Engineer: The target is a bacterial rhodanese-like domain-containing protein: MNIQGRIAGFGLLIGLLFWLPGCGQEAKKSGLVVVNVLDKELFDDCHIADSINIPLDELDQKMDKIAQNAEVVFYCSNYQCTGSEYAASKFRAKGFENVSVYEGGMAEWYQAGLPIKGDHLKAYLSKPSQKFEEEEPSSIPIITMEQLAKKMTLLR

The starting binder is a nanobody, numbered sequentially along its chain: QVQLVESGGGLVQAGGSLRLSCAASGNLYSIKNMGWYRQTPGSQRELVATISARRNKFAGNTNYVDSVKGRFTISGDNAKNTVYLQMSSLKPEDTAVYYCNLKQNPYYDGDDKNYWGQGTQVTVSS

The two are predicted to dock like this:
């Protein structure tokens, strides 16, 4: 049963069966979409639970799987990786309205003991990294680990 | 990928000046630094100068090999993704092929990727 089956009474009865729900079943996302920009091998080894993978070299090909009005949060391996900012900038240039970056990345999330998927075998997960200091802030909004965990309903 | 295009080399008399340019293009993210190296036949490529980058902006932290300190200046133009080497008080021993380098640390903390330009000849006549 889908939402459109319950709406058949609104005089759009004939038009309602033309939509295939399949377009919403894959990586097509609205609402909160958390995107890992690492290579597939690294994503498969360890990623934030319920996040999706769009490697940096596939951004242009896979961008259309996300609604432009979605809240999209990008993350990379650690604070030193600016690939998440790069991805967010490319999405914004294509009309995505609400993009942000989780700078602490997979390593910070893993070290904090928050929910992950995968065998977590890669050494970078345990290495410390340094937050970028002050100065000129990113033009892309930054979200903290705690803010992201709250958005994902992992904290109260 | 990343491409580096060098220019500005040539022949100059000892005591003269020359300015090298290196324009970077492509997937420019997670840049650690850019720099200049030089090489004479039969020798290994040696560092001349580096400028650090942060958020793909040149941070002004510079490093020079001792033999060029006070004579060479490395600088960057963020709007053009270009690094310059201003060479002054040139000496015959500065004669070499000069190569631009860009060090990139991809989205994981593995080994740095090194990108190199094609090289530009600098010849200092005595």
């Amino acid at each position: 049963m889908n939402i459109q089956g319950r709406i058949a009474g609104f005089g759009l009865l004939i038009g309602l069966l033309f939509w295939l729900p399949g377009c919403g079943q894959e990586a097509k996302k609205s609402g909160l979409v958390v995107v890992n920009v690492l290579d597939k091998e690294l994503f498969d080894d360890c990623h934030i639970a319920d996040s999706i993978n769009i490697p940096l070299d596939e951004l242009d090909q896979k961008m259309d799987k996300i609604a432009q009005n979605a809240e999209v949060v990008f993350y990379c391996s650690n604070y030193q990786c600016t690939g998440s900012e790069y991805a967010a900038s490319k999405f914004r240039a294509k009309g995505f309205e609400n993009v942000s970056v989780y700078e602490g990345g997979m390593a910070e999330w893993y070290q904090a003991g928050l929910p992950i998927k995968g065998d977590h075998l890669k050494a970078y997960l345990s290495k410390p990294s340094q937050k970028f200091e002050e100065e000129e802030p990113s033009s892309i909004p930054i979200i903290t680990m705690e803010q992201l965990a709250k958005k994902m309903t992992l904290l109260r | 990928q990343v491409q580096l295009v060098e220019s500005g080399g040539g022949l100059v008399q000892a005591g003269g000046s020359l300015r090298l340019s290196c324009a970077a293009s492509g997937n420019l993210y997670s840049i650690k630094n850019m720099g200049w190296y030089r090489q004479t036949p039969g020798s290994q490529r040696e560092l001349v100068a580096t400028i650090s980058a942060r958020r793909n902006k040149f941070a002004g932290n510079t490093n020079y090999v001792d033999s060029v300190k006070g004579r060479f200046t490395i600088s960057g133009d963020n709007a053009k993704n270009t690094v310059y080497l201003q060479m002054s008080s040139l000496k015959p021993e500065d004669t070499a092929v000069y190569y631009c380098n860009l060090k990139q640390n991809p989205y994981y903390d593995g080994d740095d990727k090194n990108y190199w330009g094609q090289g530009t000849q600098v010849t200092v006549s005595s």

How does it sit?

Analyst: All structures and outcomes here are computed, not measured. In the binder's CDR1, Tyr29 rests against target Leu56 and Tyr86, while Asn27 and Ser30 hydrogen-bond to target Tyr86 and Thr82. In CDR2, Arg54 and Arg55 lie against target Phe132, and Arg55 forms salt bridges with target Glu85 and Glu103. In CDR3, Tyr107 meets target Leu38, Leu56, Cys76 and Cys81, with Tyr108 against target Leu42 and Asp109 against target Tyr124.

Engineer: Say we mutate asparagine 56 to arginine and aspartate 109 to threonine. Gain, loss or no real change?

Analyst: A predicted gain. Asn56 only grazes target Thr82, whereas arginine reaches Ser138 and forms a salt bridge with Glu85. Thr109 keeps the contact with target Tyr124 and adds Leu42, plausibly a better neighbor for a methyl group than for a carboxylate. Either mutation could be responsible. This becomes the working design.

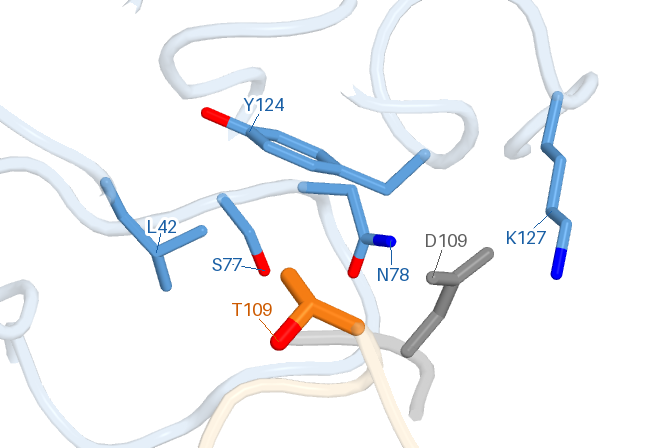
Aspartate 109 to threonine near target Leu42 and Tyr124, with the old side chain gray, the new one orange and target residues blue. The close-ups each come from a single predicted structure, whose polar contacts are dashed; the discussion ignores those that don't recur across predictions.

Engineer: If we change tyrosine 29 to valine, do we lose affinity?

Analyst: Yes, predicted affinity falls. The tyrosine ring covers target Leu56, Gly83 and Tyr86, and valine is probably too short to span them. The variant has no reliable placement, so that remains an inference. Tyr29 stays.

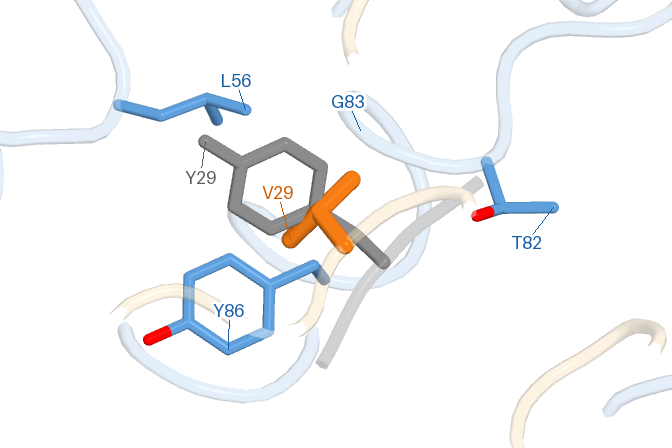
Tyrosine 29 to valine, with target Leu56, Gly83 and Tyr86.

Engineer: Where does a variant with tyrosine 29 to phenylalanine, tyrosine 107 to leucine and threonine 109 to serine stand?

Analyst: Far behind the working design in predicted binding, with no dependable pose. Leucine lacks the ring that Tyr107 lays against target Leu38, Leu42 and Leu56, and the hydroxyl available to Asp39. Phe29 also lacks a hydroxyl, and Ser109 a methyl. Their effects cannot be separated, and none is kept.

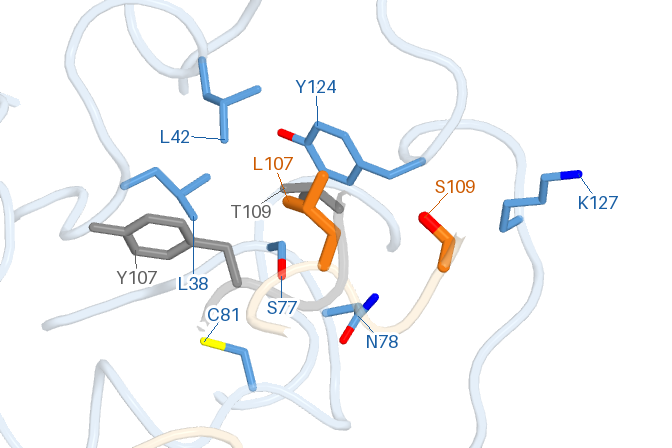
Tyrosine 107 to leucine and threonine 109 to serine, with target Leu38, Leu42 and Tyr124.

Engineer: With serine 30 to arginine and arginine 56 to glycine, would binding be weaker or stronger?

Analyst: Weaker, the prediction says. Ser30 hydrogen-bonds to target Thr82 and Arg56 pairs with target Glu85, but neither replacement makes a lasting contact. Tyr29 also slips off target Gly83. Any of these losses could matter, and both mutations are dropped.

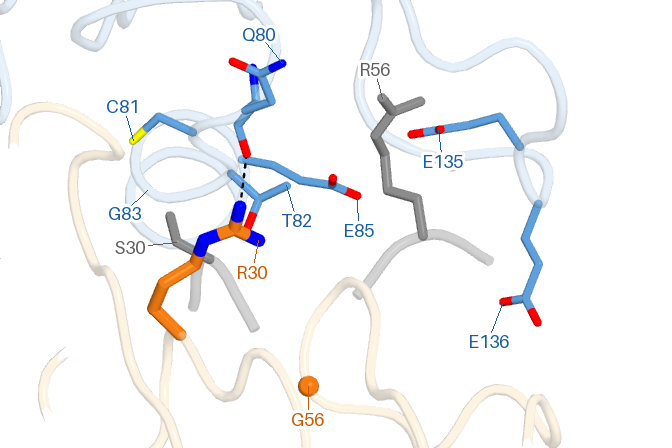
Serine 30 to arginine and arginine 56 to glycine, with target Thr82, Gly83 and Glu85.

Engineer: Would isoleucine 31 to alanine, proline 106 to serine and lysine 113 to tyrosine loosen the binder's grip?

Analyst: No, its modelled grip tightens, though the mutated residues' contacts don't explain why. Positions 31 and 113 have no consistent target contact before or after, and 106 merely goes from brushing target Cys81 to brushing Tyr124. The pose shifts: Tyr29's backbone takes over from Ser30 in hydrogen-bonding to target Thr82, Arg55 meets that threonine too, and Arg56 loses its salt bridge. Altered loop shape may be the cause. This is now the working design.

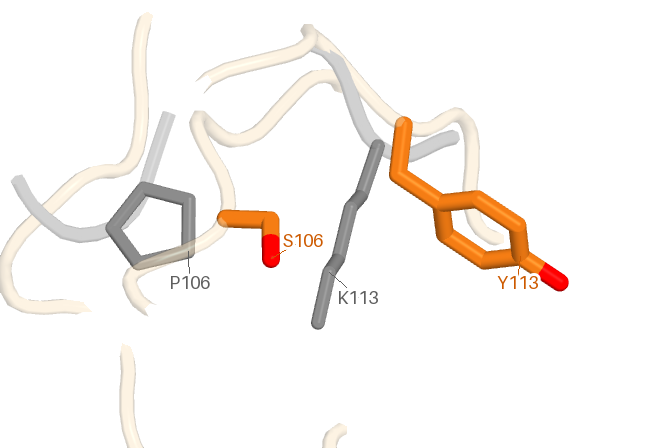
Proline 106 to serine and lysine 113 to tyrosine, with the old binder laid onto the new pose and no target residue close enough to draw.

Engineer: Does arginine 55 to threonine push affinity up or down?

Analyst: Down, as computed. Arg55 now forms salt bridges with target Glu85 and Glu135 while leaning on Thr82. Threonine keeps only the Thr82 contact, suggesting that this acidic patch wants a long, positive side chain. Arg55 stays.

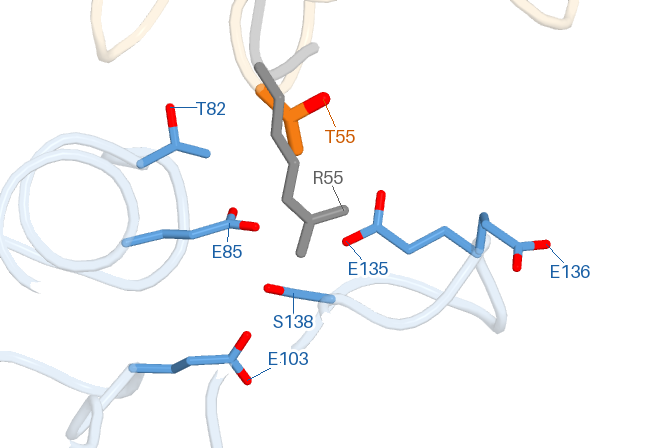
Arginine 55 to threonine, with target Thr82, Glu85 and Glu135.

Engineer: Say we combine serine 30 to glutamine, arginine 54 to leucine and arginine 55 to glutamine. Gain or loss?

Analyst: A large predicted loss, with no trustworthy placement. Leucine cannot repeat Arg54's hydrogen bond to the backbone of target Gln80, and glutamine cannot replace Arg55's salt bridges. Ser30 has only faint contacts to lose. Neutralizing CDR2 is a plausible cause, though it isn't isolated, and the working design stands.

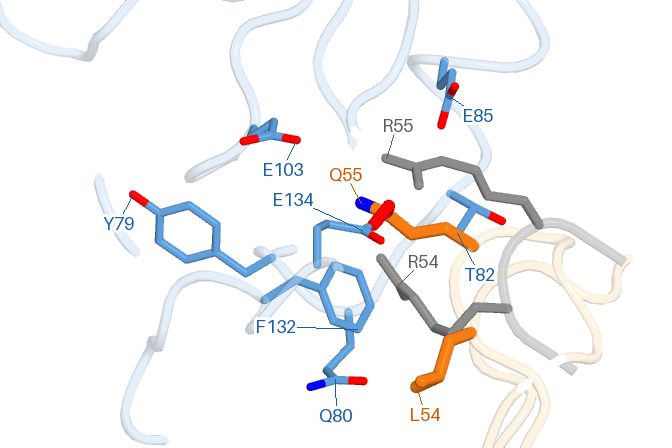
Arginine 55 to glutamine and arginine 54 to leucine, with target Gln80, Glu85 and Phe132.

Engineer: If we make lysine 32 to arginine, tyrosine 108 to phenylalanine and glycine 110 to tyrosine, do we lose affinity?

Analyst: Yes, predicted affinity falls sharply and the pose becomes uncertain. Tyr108 hydrogen-bonds to target Glu41, rests on Leu42 and Lys122, and pairs its backbone with Ala123 and Tyr124. Phenylalanine removes its hydroxyl, while a ring at 110 might crowd target Tyr124 and Lys127. Lys32 only skims target Gln80. The cause is unresolved, and all are discarded.

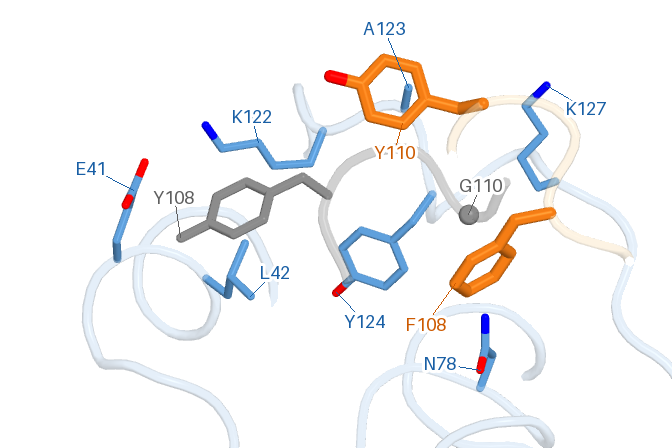
Tyrosine 108 to phenylalanine and glycine 110 to tyrosine, laid onto the earlier pose, with target Glu41, Tyr124 and Lys127.

Engineer: Where do arginine 54 to histidine, arginine 56 to phenylalanine and asparagine 105 to arginine leave us?

Analyst: Far behind in predicted binding, without a credible pose. Histidine is shorter than Arg54, which reaches target Gln80, Thr82 and Phe132. Asn105 hydrogen-bonds to target Asn78 beside Gln80, where arginine may not fit. Arg56 has little contact by now, but phenylalanine removes a charge near an acidic surface. None can be singled out, and none is kept.

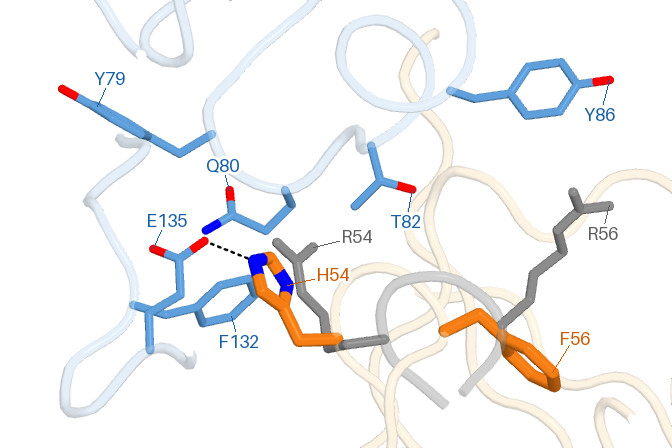
Arginine 54 to histidine and arginine 56 to phenylalanine, with target Gln80, Tyr86 and Phe132.

Engineer: Would tyrosine 29 to histidine, lysine 32 to glycine and tyrosine 108 to histidine bind weaker or stronger?

Analyst: Much weaker, by prediction, and in a shifted pose. His29 gives up target Leu56, Gly83 and Tyr86 and just grazes Thr82. His108 hydrogen-bonds to target Asp39 but loses Leu42, Lys122 and the backbone pairing. Position 32 remains marginal. Smaller, more polar rings seem poor substitutes for these tyrosines, though the mutations come together. The working design is unchanged.

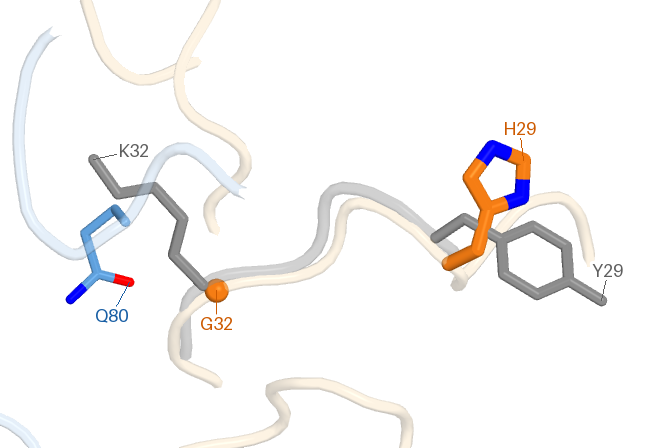
Tyrosine 29 to histidine and lysine 32 to glycine, with the old binder laid onto the new pose and target Gln80 drawn.

Engineer: Would arginine 54 to lysine, asparagine 105 to serine and tyrosine 107 to asparagine loosen the grip?

Analyst: Yes, the modelled grip loosens greatly, and no pose is convincing. Small, polar asparagine seems ill suited to replace Tyr107 against target Leu38 and Cys81. Ser105 may fall short of target Asn78, and Lys54 may miss the bond to target Gln80. The variant is set aside.

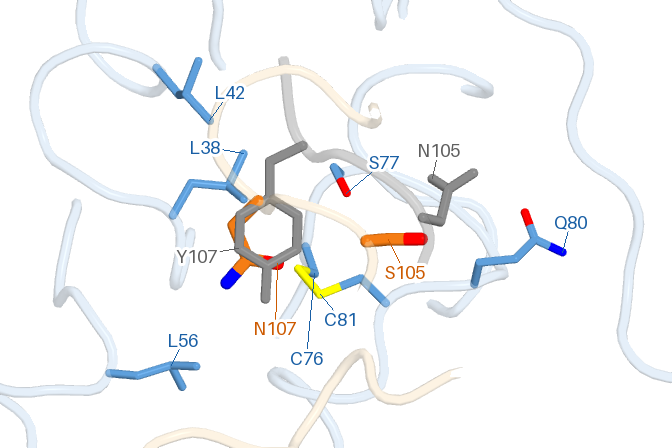
Tyrosine 107 to asparagine and asparagine 105 to serine, with target Leu38, Gln80 and Cys81.

Engineer: Does arginine 54 to lysine alone move affinity up or down?

Analyst: Down in the prediction, though less steeply. Lysine forms a salt bridge with target Glu135 but leaves Gln80, Thr82 and Phe132. Arg55 also loses its close fit against target Thr82 and Glu85. Charge alone seems insufficient, and arginine's broad, hydrogen-bonding tip may matter. Arg54 stays.

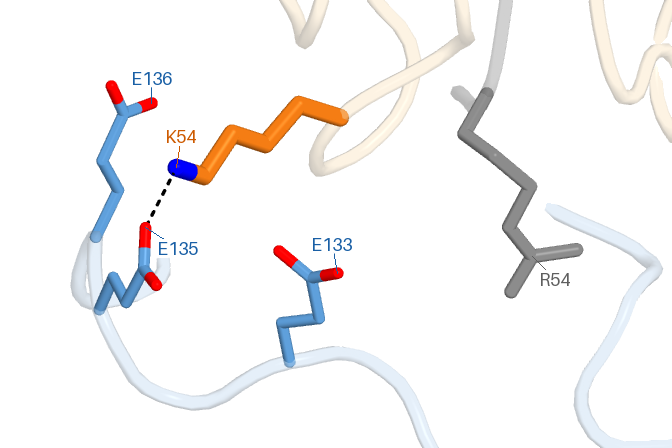
Arginine 54 to lysine, with the old binder laid onto the new pose and target Glu133, Glu135 and Glu136 drawn.

Engineer: Say we change arginine 55 to methionine. Gain, loss or no real change?

Analyst: A predicted loss. Methionine is long enough to touch target Thr82 and Glu85, but the salt bridges to Glu85 and Glu135 disappear. Alongside the threonine result, that points to charge as well as reach. Arg55 is retained.

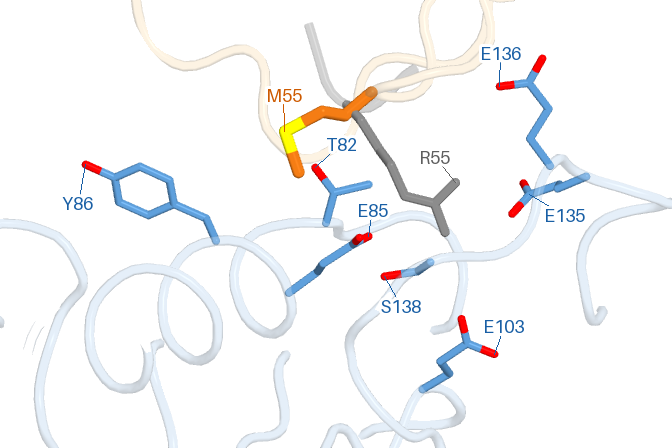
Arginine 55 to methionine, with target Thr82, Glu85 and Glu135.

Engineer: If we make tyrosine 29 to glutamate and glycine 110 to alanine, do we lose affinity?

Analyst: Yes, predicted affinity drops steeply, and the binder finds no settled position. Glutamate would put a charge against target Leu56 and Tyr86 in place of a ring, a likely mismatch. Alanine could also constrain CDR3 near target Tyr124. Neither is carried forward.

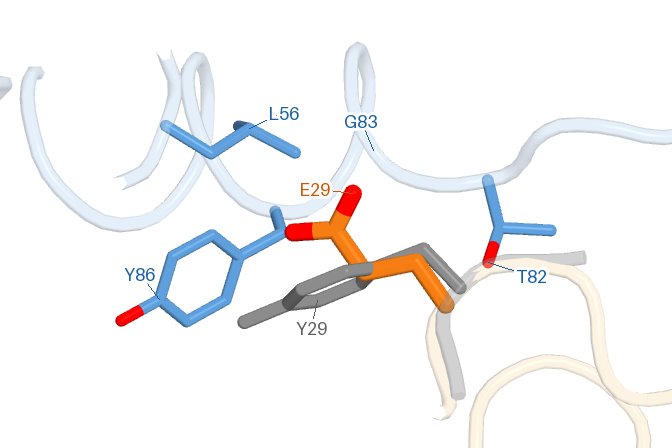
Tyrosine 29 to glutamate, laid onto the earlier pose, with target Leu56, Gly83 and Tyr86.

Engineer: Where does tyrosine 107 to tryptophan stand relative to the working design?

Analyst: Ahead in predicted binding. In this pose Tyr107 rests only on target Leu38 and Cys81. Tryptophan keeps those and adds Asp39, Leu42, Leu56 and Cys76, so the larger ring probably fills this mostly hydrophobic pocket better. Tyr108 also gains a hydrogen bond to target Asp39, and Thr109 a backbone bond to target Tyr124. The mutation is kept.

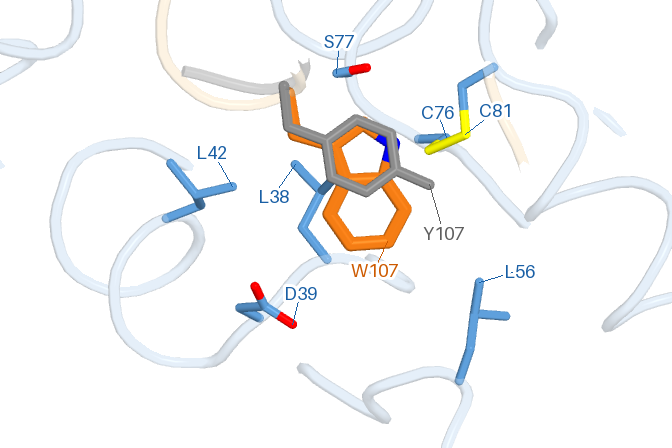
Tyrosine 107 to tryptophan, with target Leu38, Leu42, Leu56, Cys76 and Cys81.

Engineer: Which design is best overall?

Analyst: That one, which carries Ala31, Arg56, Ser106, Trp107, Thr109 and Tyr113. It is predicted to bind far better than the start, though its modelled interface is only moderately certain.

Its sequence is: QVQLVESGGGLVQAGGSLRLSCAASGNLYSAKNMGWYRQTPGSQRELVATISARRRKFAGNTNYVDSVKGRFTISGDNAKNTVYLQMSSLKPEDTAVYYCNLKQNSWYTGDDYNYWGQGTQVTVSS

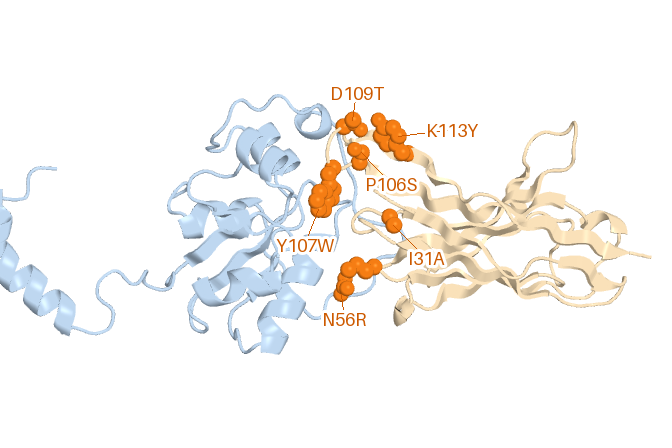
The final complex, with the target pale blue, the binder pale orange and side chains that differ from the start as orange spheres.

Engineer: What does this target want from a binder?

Analyst: The predictions favor large aromatics on its hydrophobic patches: tryptophan at binder position 107, against target Leu38, Leu42, Leu56 and the cysteines, and tyrosine at 29, over target Leu56, Gly83 and Tyr86. They favor arginine at 55 for target Glu85, Glu103 and Glu135, and arginine over lysine at 54, which ends up beside target Glu134 and Glu136.

Binder Tyr108 and Thr109 pair their backbones with the target's Ala123 to Tyr124 stretch, and Asn105 bonds to target Asn78. These look worth keeping, as do Arg56 and Gly110, though none is varied alone. The predictions argue against shrinking Tyr29, neutralizing Arg55 and, less directly, putting smaller or polar side chains at 107.